Q: What is the target, and where does the binder sit?

A: It is a STAS domain-containing protein from Kiloniella, possibly just one domain of it. An antibody Fv is modelled against a mostly helical site that mixes hydrophobic side chains with lysines.

Q: The target sequence is: MAGEFTFTDHPIFRDMIDEAVKTGARSIQLDLQEVEYIDSAGLGMFLVANERSGEEGWKFSISNPREKVQKMFTLAKLETIVPIITD

The starting Fv is: VH: QVQLQQSGPRLVRPSQTLSLTCAISGDSVTRSFIGWSWIRQSPSRGLEWLGRTYYNKRWSNDYAVSVKSRITVNPDTSRNQFTLQLNSVTPEDTALYYCARYALLALPFDIWGQGTLVTVSS VL: QSALTQPASVSGSPGQSITISCTGTSSDDDGDMPISWYQQHPDKAPKVLLYEVSKRPSGVSSRFSGSKSGNTASLTISGLQAEDQADYHCSSITDSHENVFGGGTKLTVL

Computed backbone of the complex, before any changes:
Amino acid sequence: MAGEFTFTDHPIFRDMIDEAVKTGARSIQLDLQEVEYIDSAGLGMFLVANERSGEEGWKFSISNPREKVQKMFTLAKLETIVPIITD
Amino acid sequence: QVQLQQSGPRLVRPSQTLSLTCAISGDSVTRSFIGWSWIRQSPSRGLEWLGRTYYNKRWSNDYAVSVKSRITVNPDTSRNQFTLQLNSVTPEDTALYYCARYALLALPFDIWGQGTLVTVSS
Amino acid sequence: QSALTQPASVSGSPGQSITISCTGTSSDDDGDMPISWYQQHPDKAPKVLLYEVSKRPSGVSSRFSGSKSGNTASLTISGLQAEDQADYHCSSITDSHENVFGGGTKLTVL
């Protein structure tokens, strides 16, 4: 995904997760390499996805956050519960 | 509708422990990603955040450096409340104490208790 | 720690717009730290007005707006009303997860 990730992206994000789960994915990794900005609503969507992954038995992780996005993760303590991967 | 109701003694002697309780209605202390926080206010220091407890798979705390050696914030899941203990108080700890809900991902301090004025004096 | 500086007081007449500043010293680099604003009437707990610089919670009047330039955030109150007379506090969170508040600004409506 690219650009800014905000509350208005919620339906798109939910549909992506639903599609991956429908196809039997056991692991969903969200690549944020092209995302320049995220707000608290976007962070909340990732937390919901992570809780859902635990309830439904698949793994959720995030990869390649840019500096500003990573800083928001740190401030919200997101990395303590959602794996952040740099590959 | 979420409400925070504070209780505890209003007078504490120097060197004793200040203990306050914040009861939660309309929400759960175990709800993930919520920082159940204590903030105090005095004319000389204004609003001063003291610490929080929060649940993310396990209970954790963040404490202000200025009080880190003397403070404990604990949840009480059976009574749906959380507490403040501040040890070894001095008159400089005299303040109006608030509990507040800190939404880590949405709103910083969106629900506040009514406030408890605690005087530390002999 | 009071790393956020606010004017001690501001005043305005009904119908005017006023602005309250909140200036941080850079502790960790840039002006990307989230800023929130609280209104506090006498003998009442603070009430959140704005978060993430400019976002309003449901139920907060659009007369309250926020902006940020560099390390200075601003709260603007348009169409000033008598009920706006209160103390206003800015707040942020540090990289070490401490919440900090500004010293507060007393708004007097003339």

How should I read the results?

A: All structures and binding effects here are computed predictions, not experimental observations. H: and L: mark the binder's heavy and light chains, and target residues have no prefix. Numbering is sequential along each chain.

Q: What do L:M33A and L:P57A do together?

A: This variant is predicted to bind more tightly and becomes the current lead. In CDR-L1, L:Met33 rests against Leu75, whereas alanine only grazes Leu75 and Lys71. Neighbouring L:Pro34 now meets Met72, perhaps because the smaller residue lets the loop settle closer. L:57 in CDR-L2 has no lasting contact either way, but neither substitution can be credited alone.

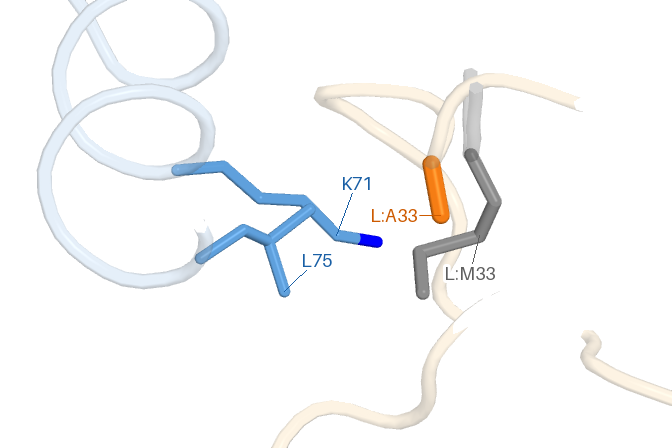
L:M33A, with the old side chain gray, the new one orange, and target residues Lys71 and Leu75 blue. Throughout, dashed lines are the polar contacts of just the one model drawn; only those that persist from model to model count as bonds in the text.

Q: What about L:G31P with L:H97Q?

A: Predicted binding is essentially unchanged, so neither is kept. L:His97 in CDR-L3 hydrogen-bonds to the Thr74 backbone and lies against Leu75 and Lys77; glutamine bonds to Lys77 instead. The CDR-L1 proline just brushes Lys68. Contacts elsewhere are both gained and lost, and may cancel out.

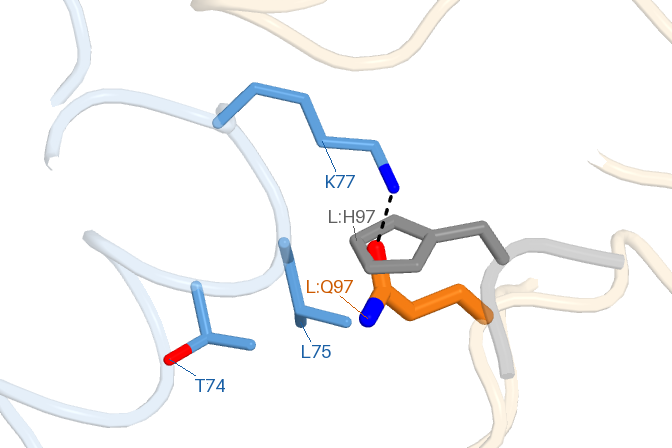
L:H97Q beside Thr74, Leu75 and Lys77.

Q: And H:N56D?

A: It is predicted to diminish binding greatly. H:Asn56 in CDR-H2 hydrogen-bonds to Thr80 and packs against Ile81, while the variant cannot be placed reliably on the target. Aspartate is similar in shape, so the likely cost is a charge beside hydrophobic Ile81.

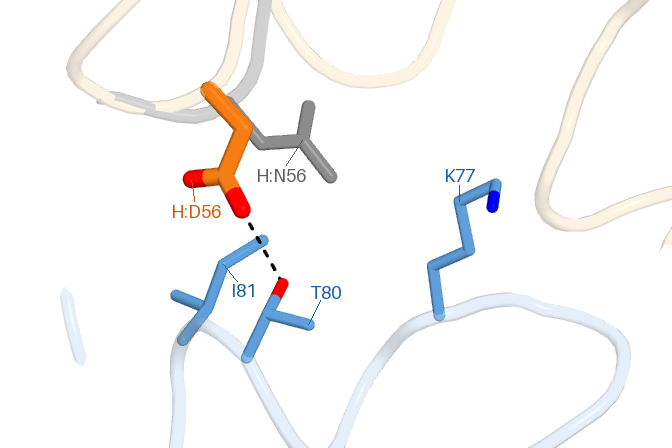
H:N56D with Lys77, Thr80 and Ile81.

Q: How do H:Y54L, L:E52Q and L:D95Q fare?

A: The variant is predicted to bind far more weakly, and its placement is uncertain. In the current lead, H:Tyr54 hydrogen-bonds to Lys77, L:Glu52 bonds to Ser40, and L:Asp95 forms a salt bridge with Lys71. These polar contacts are all altered at once, so the blame cannot be divided.

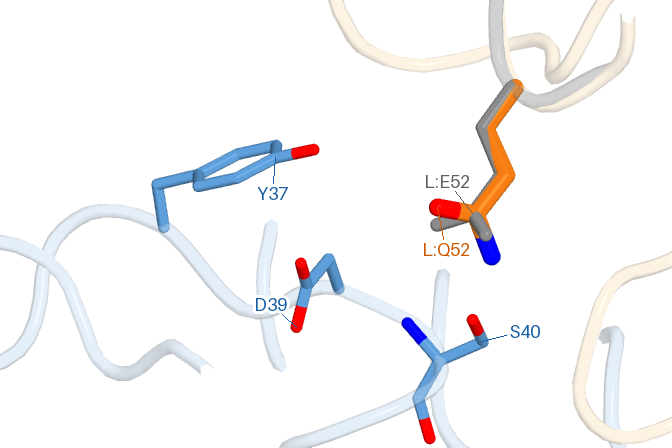
L:E52Q near Tyr37, Asp39 and Ser40, with the variant overlaid on the earlier design's pose.

Q: What happens with H:L104G?

A: This is predicted to diminish binding sharply, leaving no dependable model of the complex. H:Leu104 only skims Leu75 and Ala76, so its contacts do not explain the loss. Glycine may make CDR-H3 too flexible.

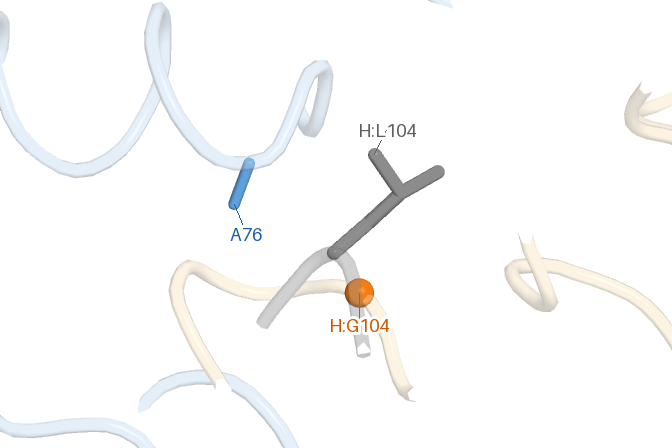
H:L104G next to Ala76.

Q: What does H:Y54N do?

A: It is predicted to boost binding and joins the current lead. Asparagine keeps this CDR-H2 position's hydrogen bond to Lys77 without the ring's packing, and H:Phe33 gains contact with Ala76. A small polar group appears sufficient here.

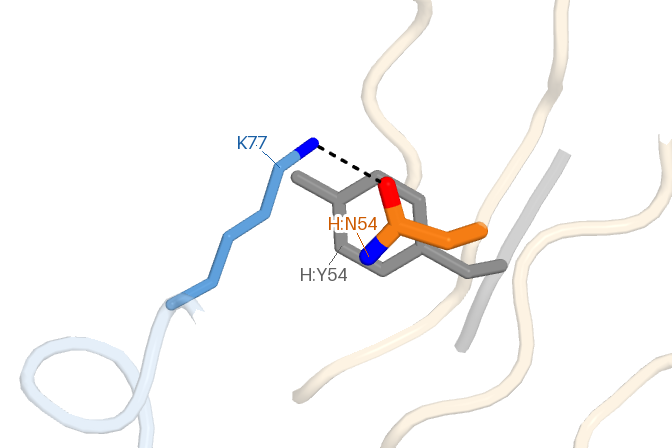
H:Y54N beside Lys77.

Q: And L:E52N?

A: The Fv is predicted to bind much more weakly, with no trustworthy placement. L:Glu52 in CDR-L2 hydrogen-bonds to both the backbone and side chain of Ser40, despite the like charge of nearby Asp39. Shorter, neutral asparagine probably cannot reproduce those bonds.

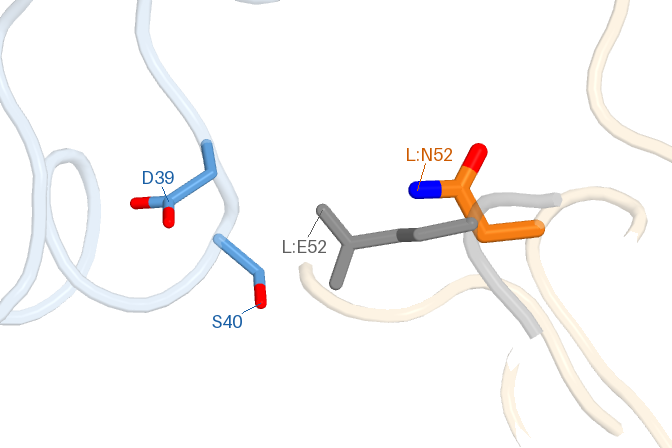
L:E52N with Asp39 and Ser40.

Q: What about combining H:N54D, H:A106V and L:E52D?

A: Together they are predicted to diminish binding severely. H:Asp54 gains a salt bridge to Lys77, and H:Val106, like alanine, hardly reaches Ser40. However, L:Asp52 loses the Ser40 bonds and merely grazes Tyr37, while H:Asn56 loses its bond to Thr80. This suggests that charge without reach is insufficient at L:52, though that substitution is not isolated.

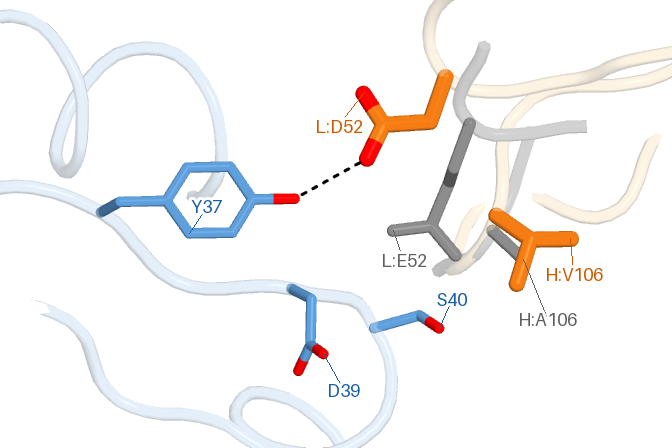
L:E52D and H:A106V near Tyr37, Asp39 and Ser40.

Q: How does H:A106L fare?

A: It is predicted to bind more weakly. Where alanine skims Ser40, this CDR-H3 leucine packs against Leu43, Leu75 and Ala76. Yet H:Phe33 loses Ala76 and Leu78, and H:Asn54 loses its Lys77 bond. The added bulk may displace other loops.

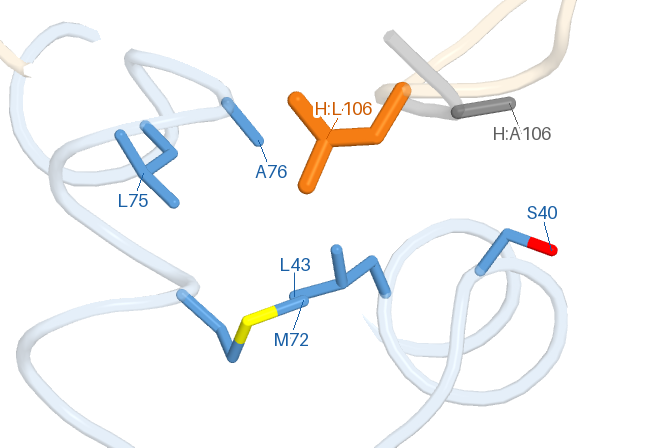
H:A106L among Ser40, Leu43, Met72, Leu75 and Ala76.

Q: And H:P108H?

A: This substitution is predicted to boost binding and is carried forward. Neither residue touches the target consistently, so contacts offer no explanation. Replacing proline might let CDR-H3 adopt a more suitable shape.

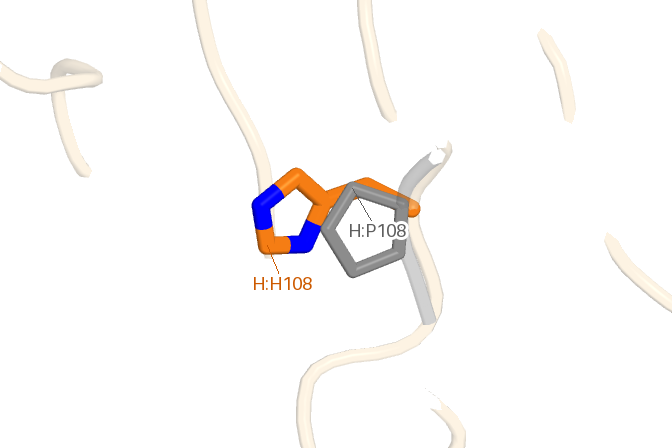
H:P108H, with no target residue close enough to draw.

Q: What does L:E52N do in this background?

A: Again the variant is predicted to bind far more weakly. Asparagine hydrogen-bonds to Tyr37 in place of Ser40, and the CDR-L1 contacts rearrange, with L:Pro34 shifting from Met72 to Leu75. Relieving repulsion from Asp39 apparently cannot repay the loss of Ser40.

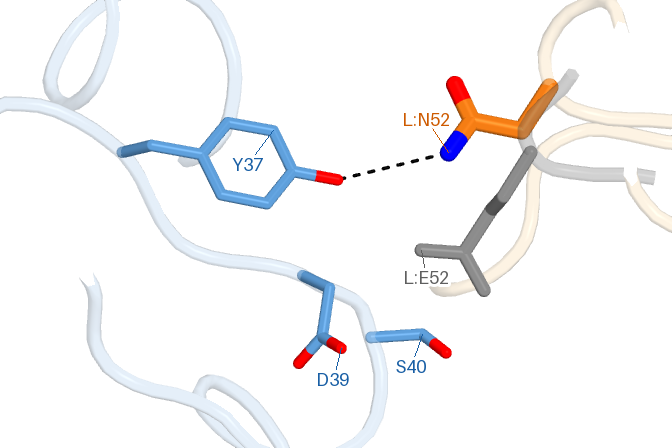
L:E52N with Tyr37, Asp39 and Ser40.

Q: What about the reversion H:N54Y?

A: Predicted binding stays about level, and asparagine remains. Tyrosine keeps the Lys77 bond and restores packing there, but H:Phe33 loses Ala76 and H:Ser60 loses its own Lys77 bond. Asparagine's earlier advantage may depend on the surrounding sequence.

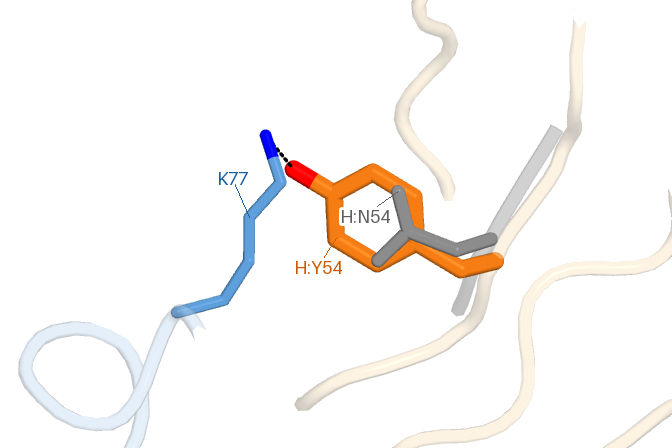
H:N54Y beside Lys77.

Q: And L:H97Q alone?

A: It is predicted to bind about as tightly and is not adopted. Glutamine preserves the Thr74 backbone bond while giving up histidine's packing against Thr74, Leu75 and Lys77, so the ring seems dispensable.

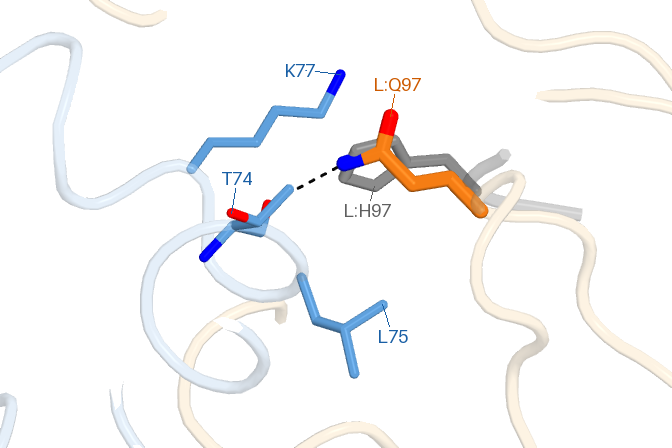
L:H97Q with Thr74, Leu75 and Lys77.

Q: What comes of H:F33Y with L:H97A?

A: The pair is predicted to diminish binding greatly. H:Phe33 in CDR-H1 nestles against Leu47, Ala76, Leu78 and Ile81, but tyrosine retains only Leu47. L:Ala97 loses the Thr74 bond and scarcely meets Leu75. A hydroxyl in a hydrophobic patch, the missing bond, or both could be responsible.

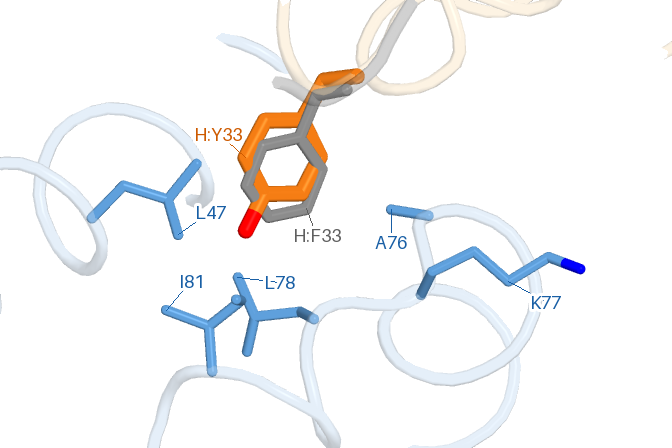
H:F33Y among Leu47, Ala76, Lys77, Leu78 and Ile81.

Q: How about H:N56L, H:L107G and L:V53N?

A: This variant is predicted to bind more tightly and becomes the current lead. H:Leu56 gives up the Thr80 hydrogen bond but packs against Lys77, Thr80 and Ile81. Glycine at H:107 removes a Leu75 contact, and L:53 has no stable contact before or after. A nonpolar preference at H:56 would fit the aspartate result, though the gain belongs to the whole set.

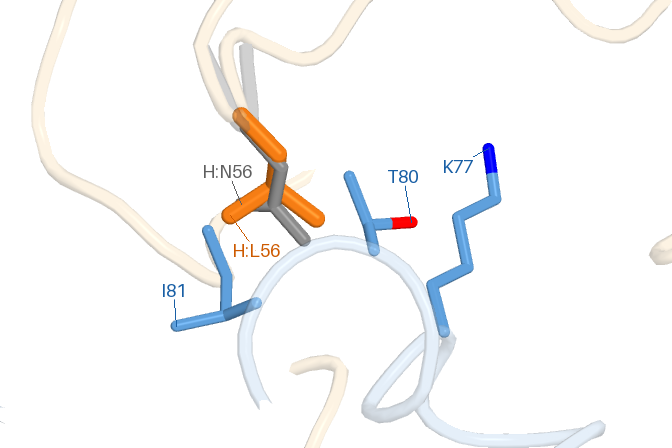
H:N56L with Lys77, Thr80 and Ile81.

Q: Which design is best overall?

A: That one, which is predicted to bind far more tightly than the start. It carries H:Y54N, H:N56L, H:L107G, H:P108H, L:M33A, L:V53N and L:P57A.

Its sequence is: VH: QVQLQQSGPRLVRPSQTLSLTCAISGDSVTRSFIGWSWIRQSPSRGLEWLGRTNYLKRWSNDYAVSVKSRITVNPDTSRNQFTLQLNSVTPEDTALYYCARYALLAGHFDIWGQGTLVTVSS VL: QSALTQPASVSGSPGQSITISCTGTSSDDDGDAPISWYQQHPDKAPKVLLYENSKRASGVSSRFSGSKSGNTASLTISGLQAEDQADYHCSSITDSHENVFGGGTKLTVL

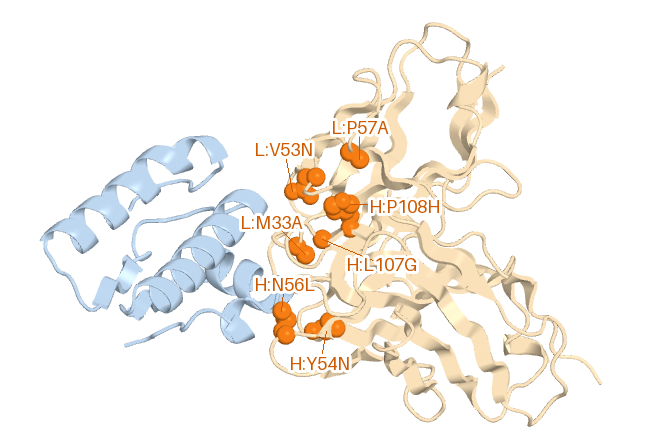
The final complex, with the target pale blue, the binder pale orange, and side chains that differ from the start as orange spheres.

Q: What does this target want from a binder?

A: The predictions favor a hydrophobic centre: H:Phe33 against Leu47, Leu78 and Ile81, H:Leu105 against Leu43 and Leu47, and probably leucine at H:56. Around it, they favor polar partners for the lysines, with H:Asn54 and H:Asp62 at Lys77, L:Asp32 at Lys68, and L:Asp95 at Lys71. L:Lys55 pairs with Asp39, L:Glu52 anchors Ser40, and L:97 accepts histidine or glutamine.

They argue against shortening L:Glu52, or placing aspartate at H:56, glycine at H:104 or bulk at H:106. Tyrosine at H:33 and alanine at L:97 are disfavored at least in combination.